The target is a TAL effector repeat-containing protein from Xanthomonas oryzae. The binding site lies across its last few helices and adjoining loops, a largely hydrophobic surface with some polar and charged side chains. The binder is a helical minibinder of 74 residues. All structures and outcomes here are computed, not measured.

Target sequence: GKQALETVQRLLPVLCQDHGLIPDQVVAIASNIGGKQALETVQRLLPVLCQDHGLTPDQVVAIANNNGGKQALETVQRLLPVLCQDHGLIPDQVVAIASNIGGKQALETV

Starting binder: DEIEELVELASRIIQERGAEPTPFEFQFLAIAAGQIALRLARRRGLPEEEVRRRVRERLREDFEAYLRELEARQ

Co-folded model of the target and the binder:
């Protein structure tokens, strides 16, 4: 509604101009439950996820574009290094987990 | 038992990740631990469906215990 529109208007320039997102991605993220918080989290975490952890902006968007995307982004930031470095996962696997938790019960996807 | 070693590994991955996880983080770790265990099972030639079943059962039990502990704290 109005809150999502205001958030898109405020963040669209910085996310598109500075971080390379397209407007459709910003609108999609904003349209989820908690979309305001997810967009703010993308603005904050996209640099570290891309520069330090090797994700692409499209992967960050995929994680953010779910209900509760803020929590998914923060979890990936915290766990991706240890899961990849200590346990041999690749970043694509971590992104897939983060993007799908809202859609299925976690234990059924094991 | 080689399968039980992988089941214990999956449970340990969740328990060794430090501070108490949120329910979302627990579920995230459970999926990751399961994938790690299944990759090792495949590499070692173990029966993947049996490993999957036993890991899933153990991680479900771990999650239910975690939720009971969380509720007890109120």
């Amino acid at each position: 509604g109005k809150q999502a529109l205001e958030t898109v208007q405020r963040l669209l320039p910085v996310l598109c101009q500075d971080h390379g997102l397209i407007p459709d991605q910003v609108v999609a993220i904003a349209s989820n439950i908690g979309g305001k918080q997810a967009l703010e989290t993308v603005q904050r975490l996209l640099p570290v996820l891309c520069q330090d952890h090797g994700l692409t902006p499209d992967q960050v968007v995929a994680i953010a574009n779910n209900n509760g995307g803020k929590q998914a982004l923060e979890t990936v930031q915290r766990l991706l290094p240890v899961l990849c470095q200590d346990h041999g996962l690749i970043p694509d696997q971590v992104v897939a987990i983060a993007s799908n938790i809202g859609g299925k019960q976690a234990l059924e996807t094991v | 038992d080689e399968i039980e070693e992988l089941v214990e590994l999956a449970s340990r991955i969740i328990q060794e990740r430090g501070a108490e996880p949120t329910p979302f983080e627990f579920q995230f770790l459970a999926i990751a631990a399961g994938q790690i265990a299944l990759r090792l099972a495949r590499r070692r030639g173990l029966p993947e469906e049996e490993v999957r079943r036993r890991v899933r059962e153990r991680l479900r039990e771990d999650f239910e215990a975690y939720l009971r502990e969380l509720e007890a704290r109120q």

Each candidate is compared with the template, the best design so far. Every residue mentioned with a number of 71 or higher is the target's, and the rest are the binder's.

## Candidate 1

R17->Y in helix 1 replaces a contact with target V82. In helix 2, E25->N removes a salt bridge to R78, and F28->V removes a ring nestled among L79, L83, I97, I101 and their neighbors. Affinity is estimated to be far lower than the template's. No reliable binding pose emerges. Valine probably underfills the pocket, though any of the edits could contribute.

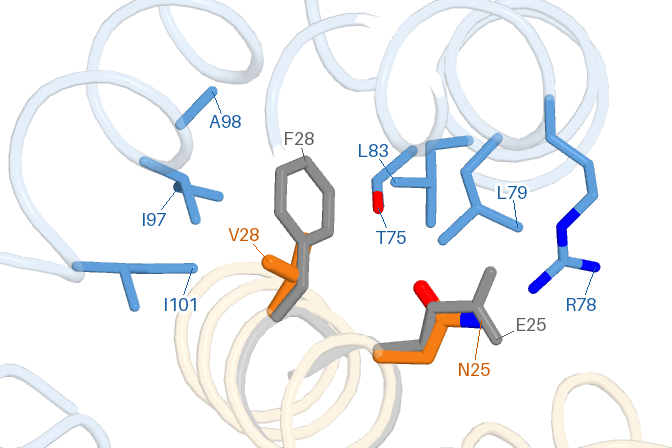
F28->V and E25->N laid onto the earlier pose near target R78, L79 and I97, with old side chains gray, new ones orange and target residues blue. In every panel, a dashed line is a polar contact in that particular model; the text follows the consensus of the predictions, so the two can differ.

## Candidate 2

P21->L changes a loop residue with no lasting target contact, and I36->V shortens a helix 2 residue resting on target H87 and L89. Predicted binding is higher, so this becomes the template. V36 keeps both contacts, L21 grazes R78, and binder L29 now reaches L83. The helix may sit more snugly, through either edit.

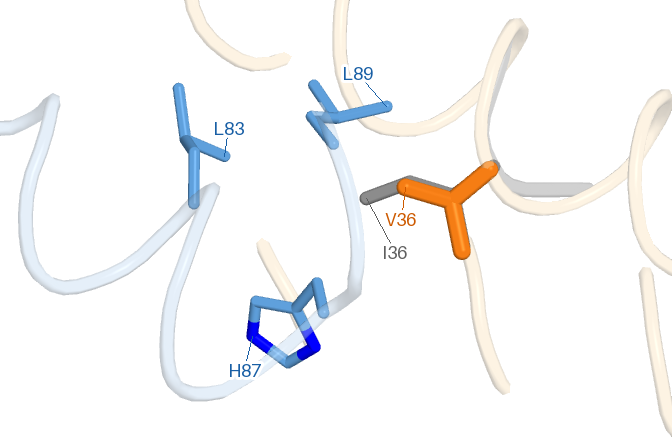
I36->V beside target L83, H87 and L89.

## Candidate 3

Q27->Y, I31->P and Q35->V all fall in helix 2. Q27 meets target A106, Q35 meets I97, and I31 touches both, plus I101 and T109. Modelled affinity stands far below the template's. Y27 shifts to L107 and V35 to L89, while P31 retains only I97. Proline, which disrupts helical hydrogen bonding, is a likely culprit.

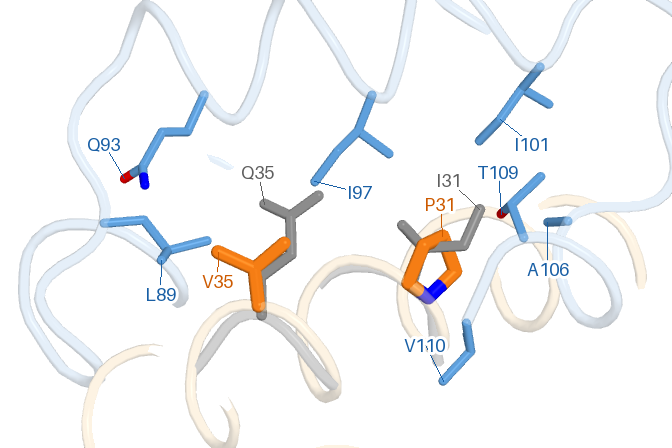
I31->P and Q35->V near target L89, I97 and I101.

## Candidate 4

A32->M and Q35->D alter helix 2 contacts with target L83 and I97, while L59->F in helix 3 enlarges a residue that skims L107. Binding is predicted to be sharply reduced, and the binder cannot be placed with confidence. Methionine may crowd the interface, and aspartate's charge may sit poorly beside I97.

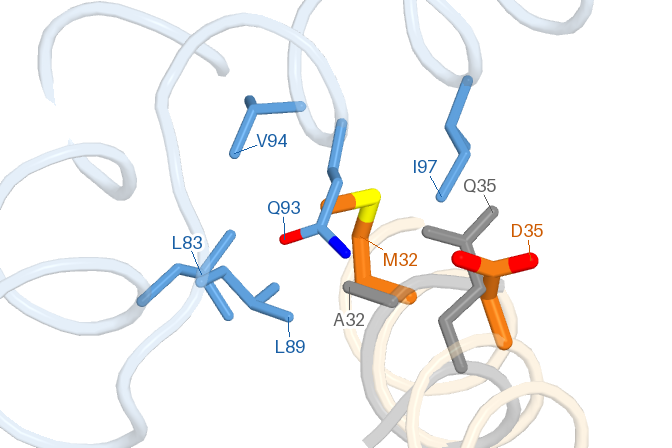
A32->M and Q35->D near target L83, L89 and I97.

## Candidate 5

A32->G removes the helix 2 methyl group that leans on target L83. Relative to the template, computed binding improves, and the edit is kept. G32 lightly brushes L83, L89 and I97. Binder E25 gains L79 and Q35 gains L89, although R39 loses a hydrogen bond to the H87 backbone. Glycine usually costs helix stability, but here it may allow a closer approach.

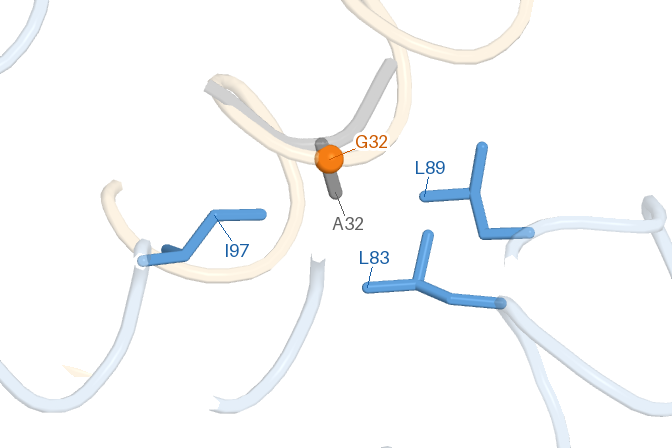
A32->G facing target L83, L89 and I97.

## Candidate 6

E25->Y replaces the helix 2 glutamate that touches target T75 and L79 and pairs with R78. With this edit, predicted binding weakens. Tyrosine lies against T75 and R78 but cannot form the salt bridge, suggesting that the negative charge matters.

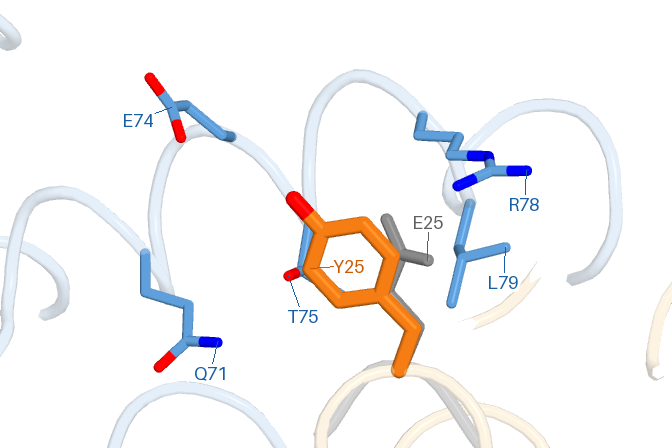
E25->Y beside target T75, R78 and L79.

## Candidate 7

I13->N, L38->V and R60->L change one residue in each helix. I13 rests on target H87, L38 meets V110, and R60 grazes L107 and E108. Estimated affinity is far lower than the template's, with no dependable pose. Losing the hydrophobic contact with H87 is one possible cause among the edits.

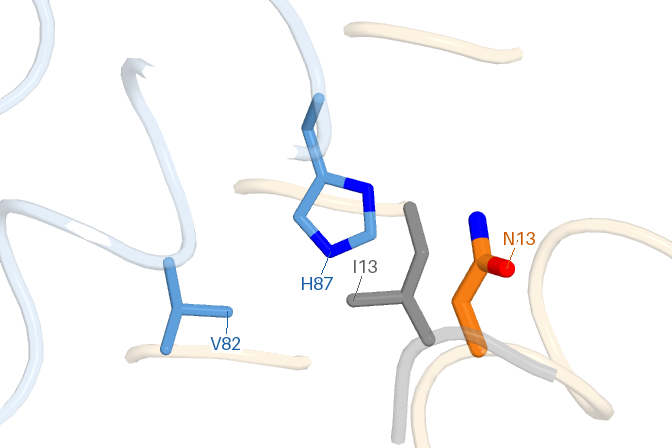
I13->N near target V82 and H87.

## Candidate 8

In helix 2, I31->L reshapes a contact with target I97, I101 and A106, and V36->M lengthens the residue against H87 and L89. Modelled binding is much lower, and no convincing complex forms. Both residues remain hydrophobic, so shape probably matters at one or both positions.

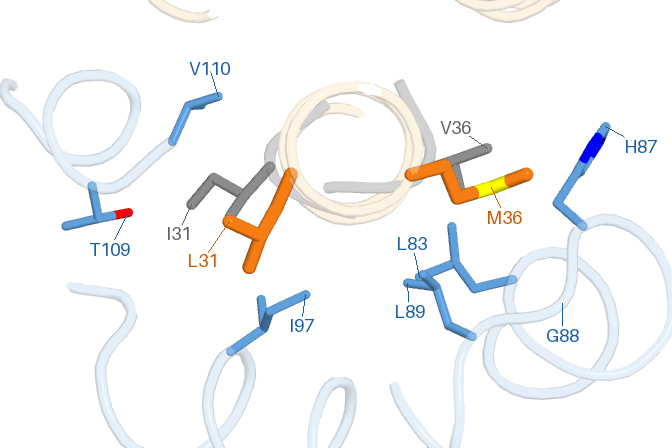
I31->L and V36->M laid onto the earlier pose near target H87, L89 and I97.

## Candidate 9

R60->W puts a large aromatic group on helix 3, where arginine only brushes target L107 and E108. Predicted affinity stands far below the template's. The binder's placement becomes uncertain. Such light contacts do not explain the drop, though tryptophan may simply be too bulky here.

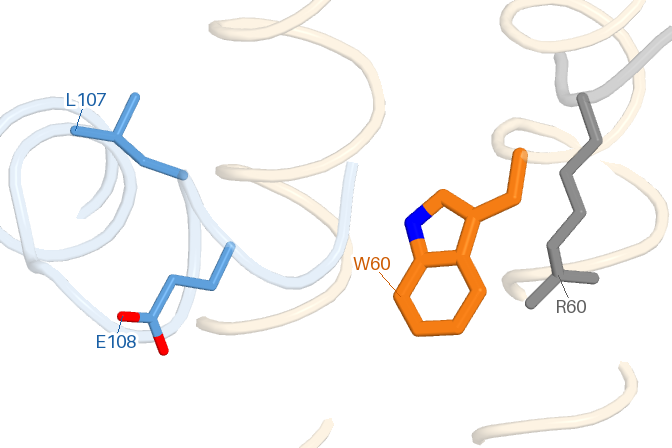
R60->W beside target L107 and E108.

## Candidate 10

L38->D introduces a charge where helix 2 meets target V110. Binding is predicted to be about unchanged, and the template stays. D38 makes no persistent contact, while binder Q27 picks up L107 and L29 picks up L79. Leucine's contact with the target's last residue seems dispensable.

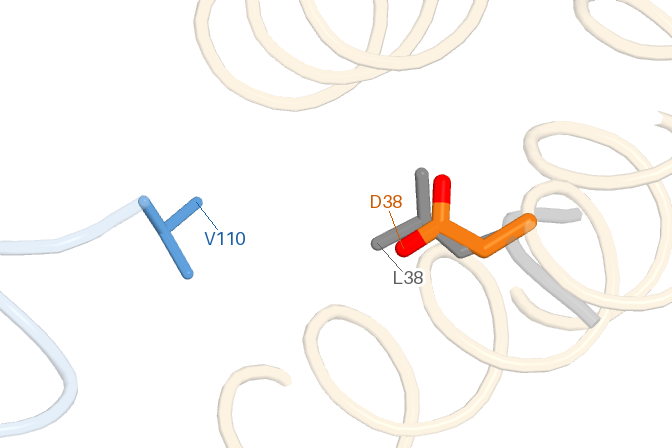
L38->D near target V110.

## Candidate 11

R17->M replaces a helix 1 arginine that touches target L79 and V82, close to the similarly charged R78. F24->H changes a helix 2 ring lying on Q71, A72, T75 and I101. Computed binding deteriorates sharply, leaving no trustworthy pose. The smaller, more polar histidine may cover that patch poorly, but its effect is not isolated.

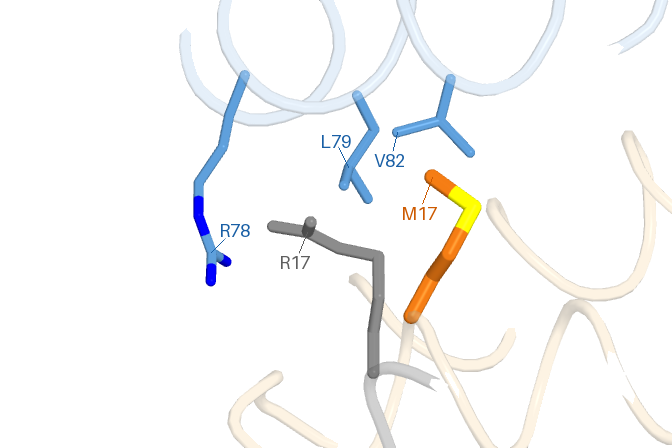
R17->M laid onto the earlier pose near target R78, L79 and V82.

## Candidate 12

G32->A restores the methyl where helix 2 skims target L83, L89 and I97, and Q35->I replaces a contact with L89 and I97. With these edits, modelled binding weakens. A32 meets L83 again, and I35 keeps only I97. This fits the earlier preference for glycine, although isoleucine may contribute.

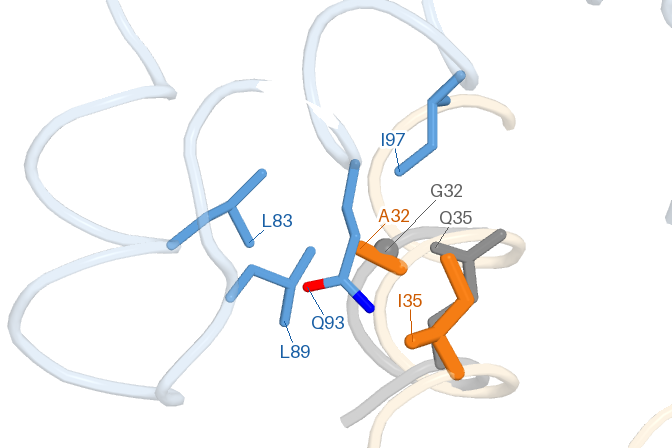
Q35->I and G32->A near target L83, L89 and I97.

## Candidate 13

R17->E reverses the helix 1 charge near target R78, L79 and V82. In helix 2, Q27->K changes a contact with A106, and A33->I enlarges a residue just reaching L83. Affinity is estimated to be higher, making this the new template. E17 hydrogen-bonds to H87, K27 spans I101 and A106, and I33 settles against L83 and H87. Added contacts and reduced repulsion from R78 may both help.

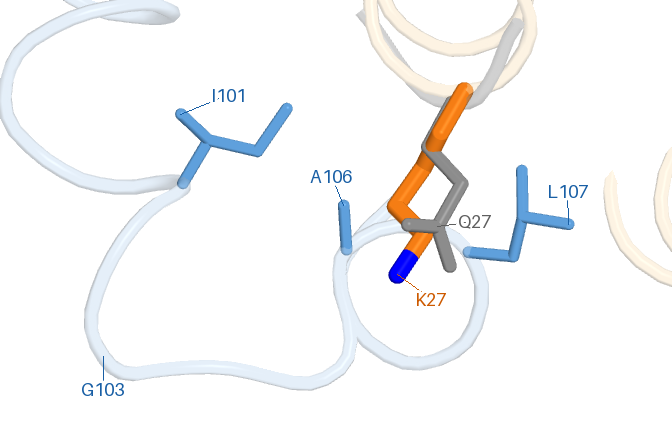
Q27->K beside target I101 and A106.

## Candidate 14

E25->T and R39->T shorten residues toward opposite ends of helix 2. E25 touches target T75 and pairs with R78, while R39 hydrogen-bonds to the backbone of H87 and G88. Predicted binding is far lower, without a reliable pose. Threonine is uncharged and probably too short for either role.

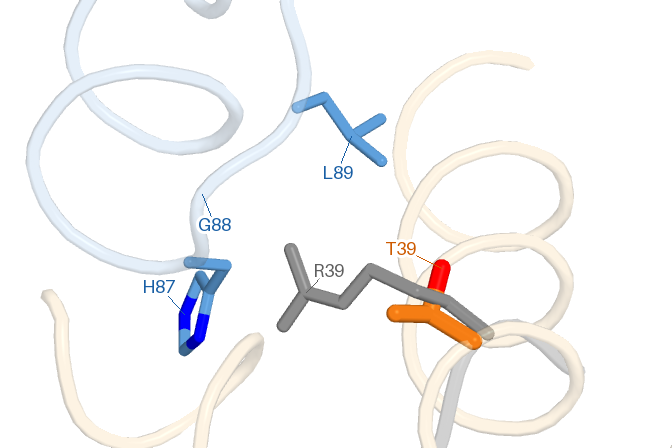
R39->T laid onto the earlier pose near target H87, G88 and L89.

## Candidate 15

F28->V shrinks the pocket-filling ring of helix 2. In helix 3, R56->A removes a hydrogen bond to the target's E108 backbone, and R60->G removes light contacts with L107 and E108. Computed affinity stands far below the template's. V28 touches only N100 and I101, and A56 and G60 lose touch with the target. A vacated pocket and a looser helix 3 could both be responsible.

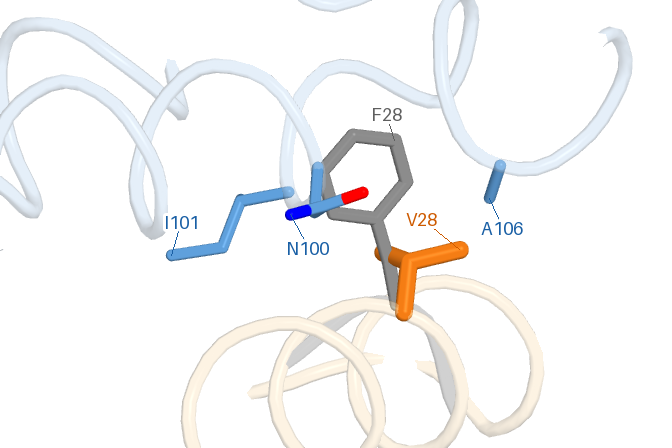
F28->V near target N100, I101 and A106, with the old binder laid onto the new pose.

## Candidate 16

I31->Q makes the helix 2 residue against target I97, I101 and A106 polar. Binding is expected to be reduced. Q31 keeps I97, reaches V110 and hydrogen-bonds to T109, but gives up I101 and A106. The new bond apparently cannot repay the lost hydrophobic packing.

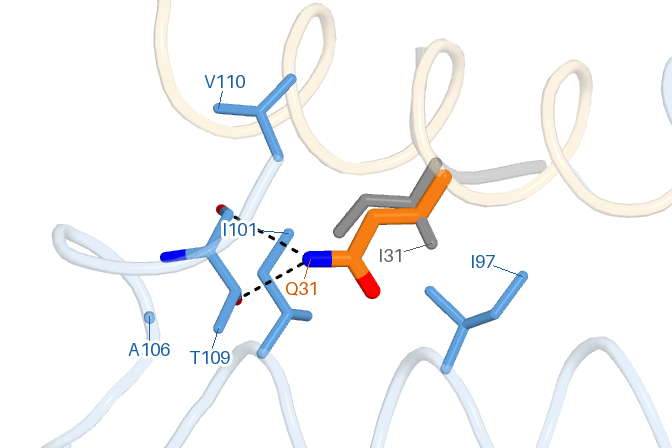
I31->Q among target I97, I101, A106 and T109.

## Candidate 17

F28->G, I31->V and I33->V all trim helix 2. F28 fills the target pocket, I31 covers I97, I101 and A106, and I33 meets L83 and H87. Against the template, predicted binding deteriorates severely. No clear pose remains, probably because so much hydrophobic surface disappears at once.

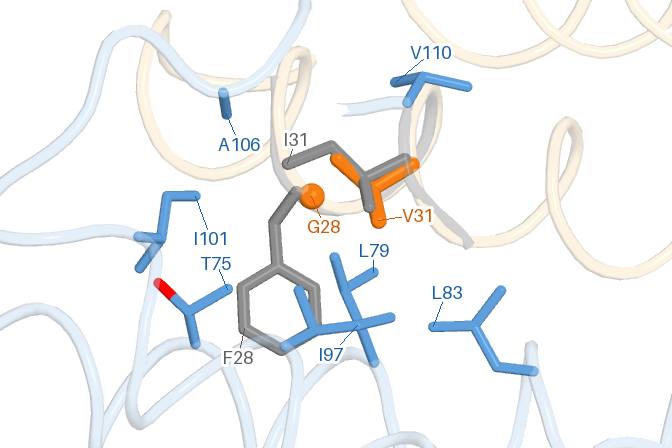
F28->G and I31->V laid onto the earlier pose near target L79, I97 and I101.

## Candidate 18

L21->Y changes the loop contact with target R78 and L79. In helix 3, L59->V and R60->N replace residues that graze L107 and, for R60, E108. Modelled binding holds steady, so the template stays. Y21 keeps the same partners, V59 and N60 rest on L107, and N60 hydrogen-bonds to its backbone. These positions seem to allow some variety.

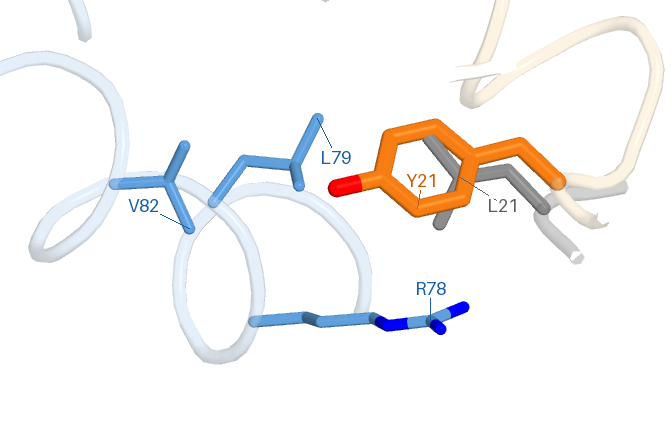
L21->Y beside target R78, L79 and V82.

## Candidate 19

F28->V and Q35->I alter helix 2 at the target pocket and at I97, while R56->A removes the helix 3 bond to the E108 backbone. Estimated affinity is far lower than the template's. V28 keeps T75, L79, I97 and I101 but loses V76, L83, V94 and A98. I35 adds L89, and A56 disengages. Valine again looks too small, though it is never tested alone.

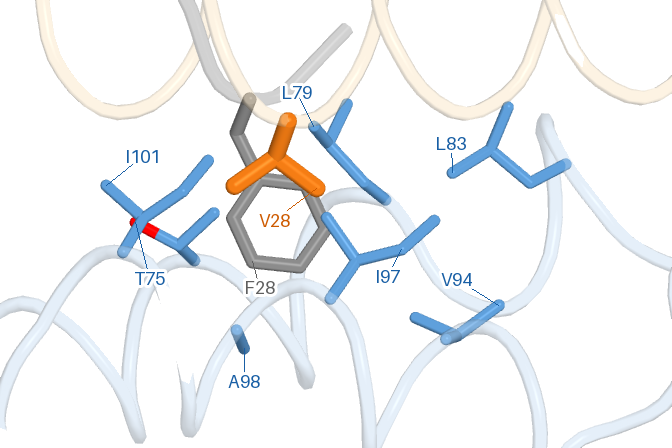
F28->V among target L79, L83, V94 and I97.

## The final design

The best design is candidate 13, predicted to bind far better than the start. It carries R17->E, P21->L, Q27->K, A32->G, A33->I and I36->V.

Final binder: DEIEELVELASRIIQEEGAELTPFEFKFLAIGIGQVALRLARRRGLPEEEVRRRVRERLREDFEAYLRELEARQ

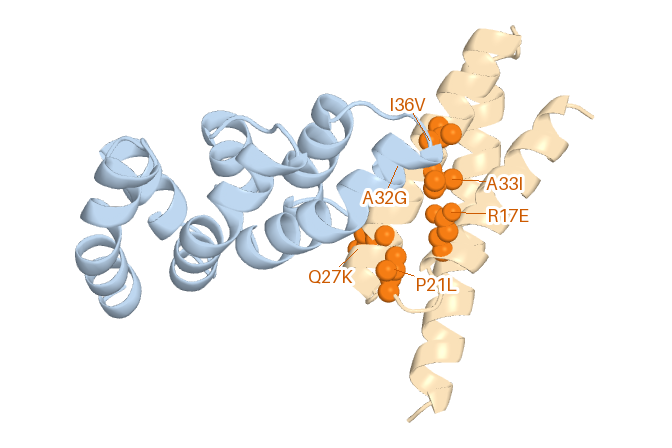
The final complex, with the target pale blue, the binder pale orange and side chains that differ from the start as orange spheres.

## What this target wants

The predictions favor a closely fitted hydrophobic face on binder helix 2. Its center is a large aromatic at 28, filling the pocket around target L79, L83, V94 and I97. F24 covers the patch around T75, and isoleucine at 31 covers I101 and A106. Glycine is preferred at 32, while I33 and V36, each introduced alongside other edits, set branched side chains against H87.

Around that core, the favored design pairs an acid at 25 with target R78 and reaches the target backbone with arginines at 39 and 56. From helix 1, hydrophobic I13 and hydrogen-bonding E17 both meet H87. Binder positions 21, 38 and 59 appear more forgiving.

Single edits argue against tyrosine at 25, glutamine at 31 and tryptophan at 60. Combined edits suggest, less directly, that a design should avoid shrinking F28, crowding position 32 or putting proline in the middle of helix 2.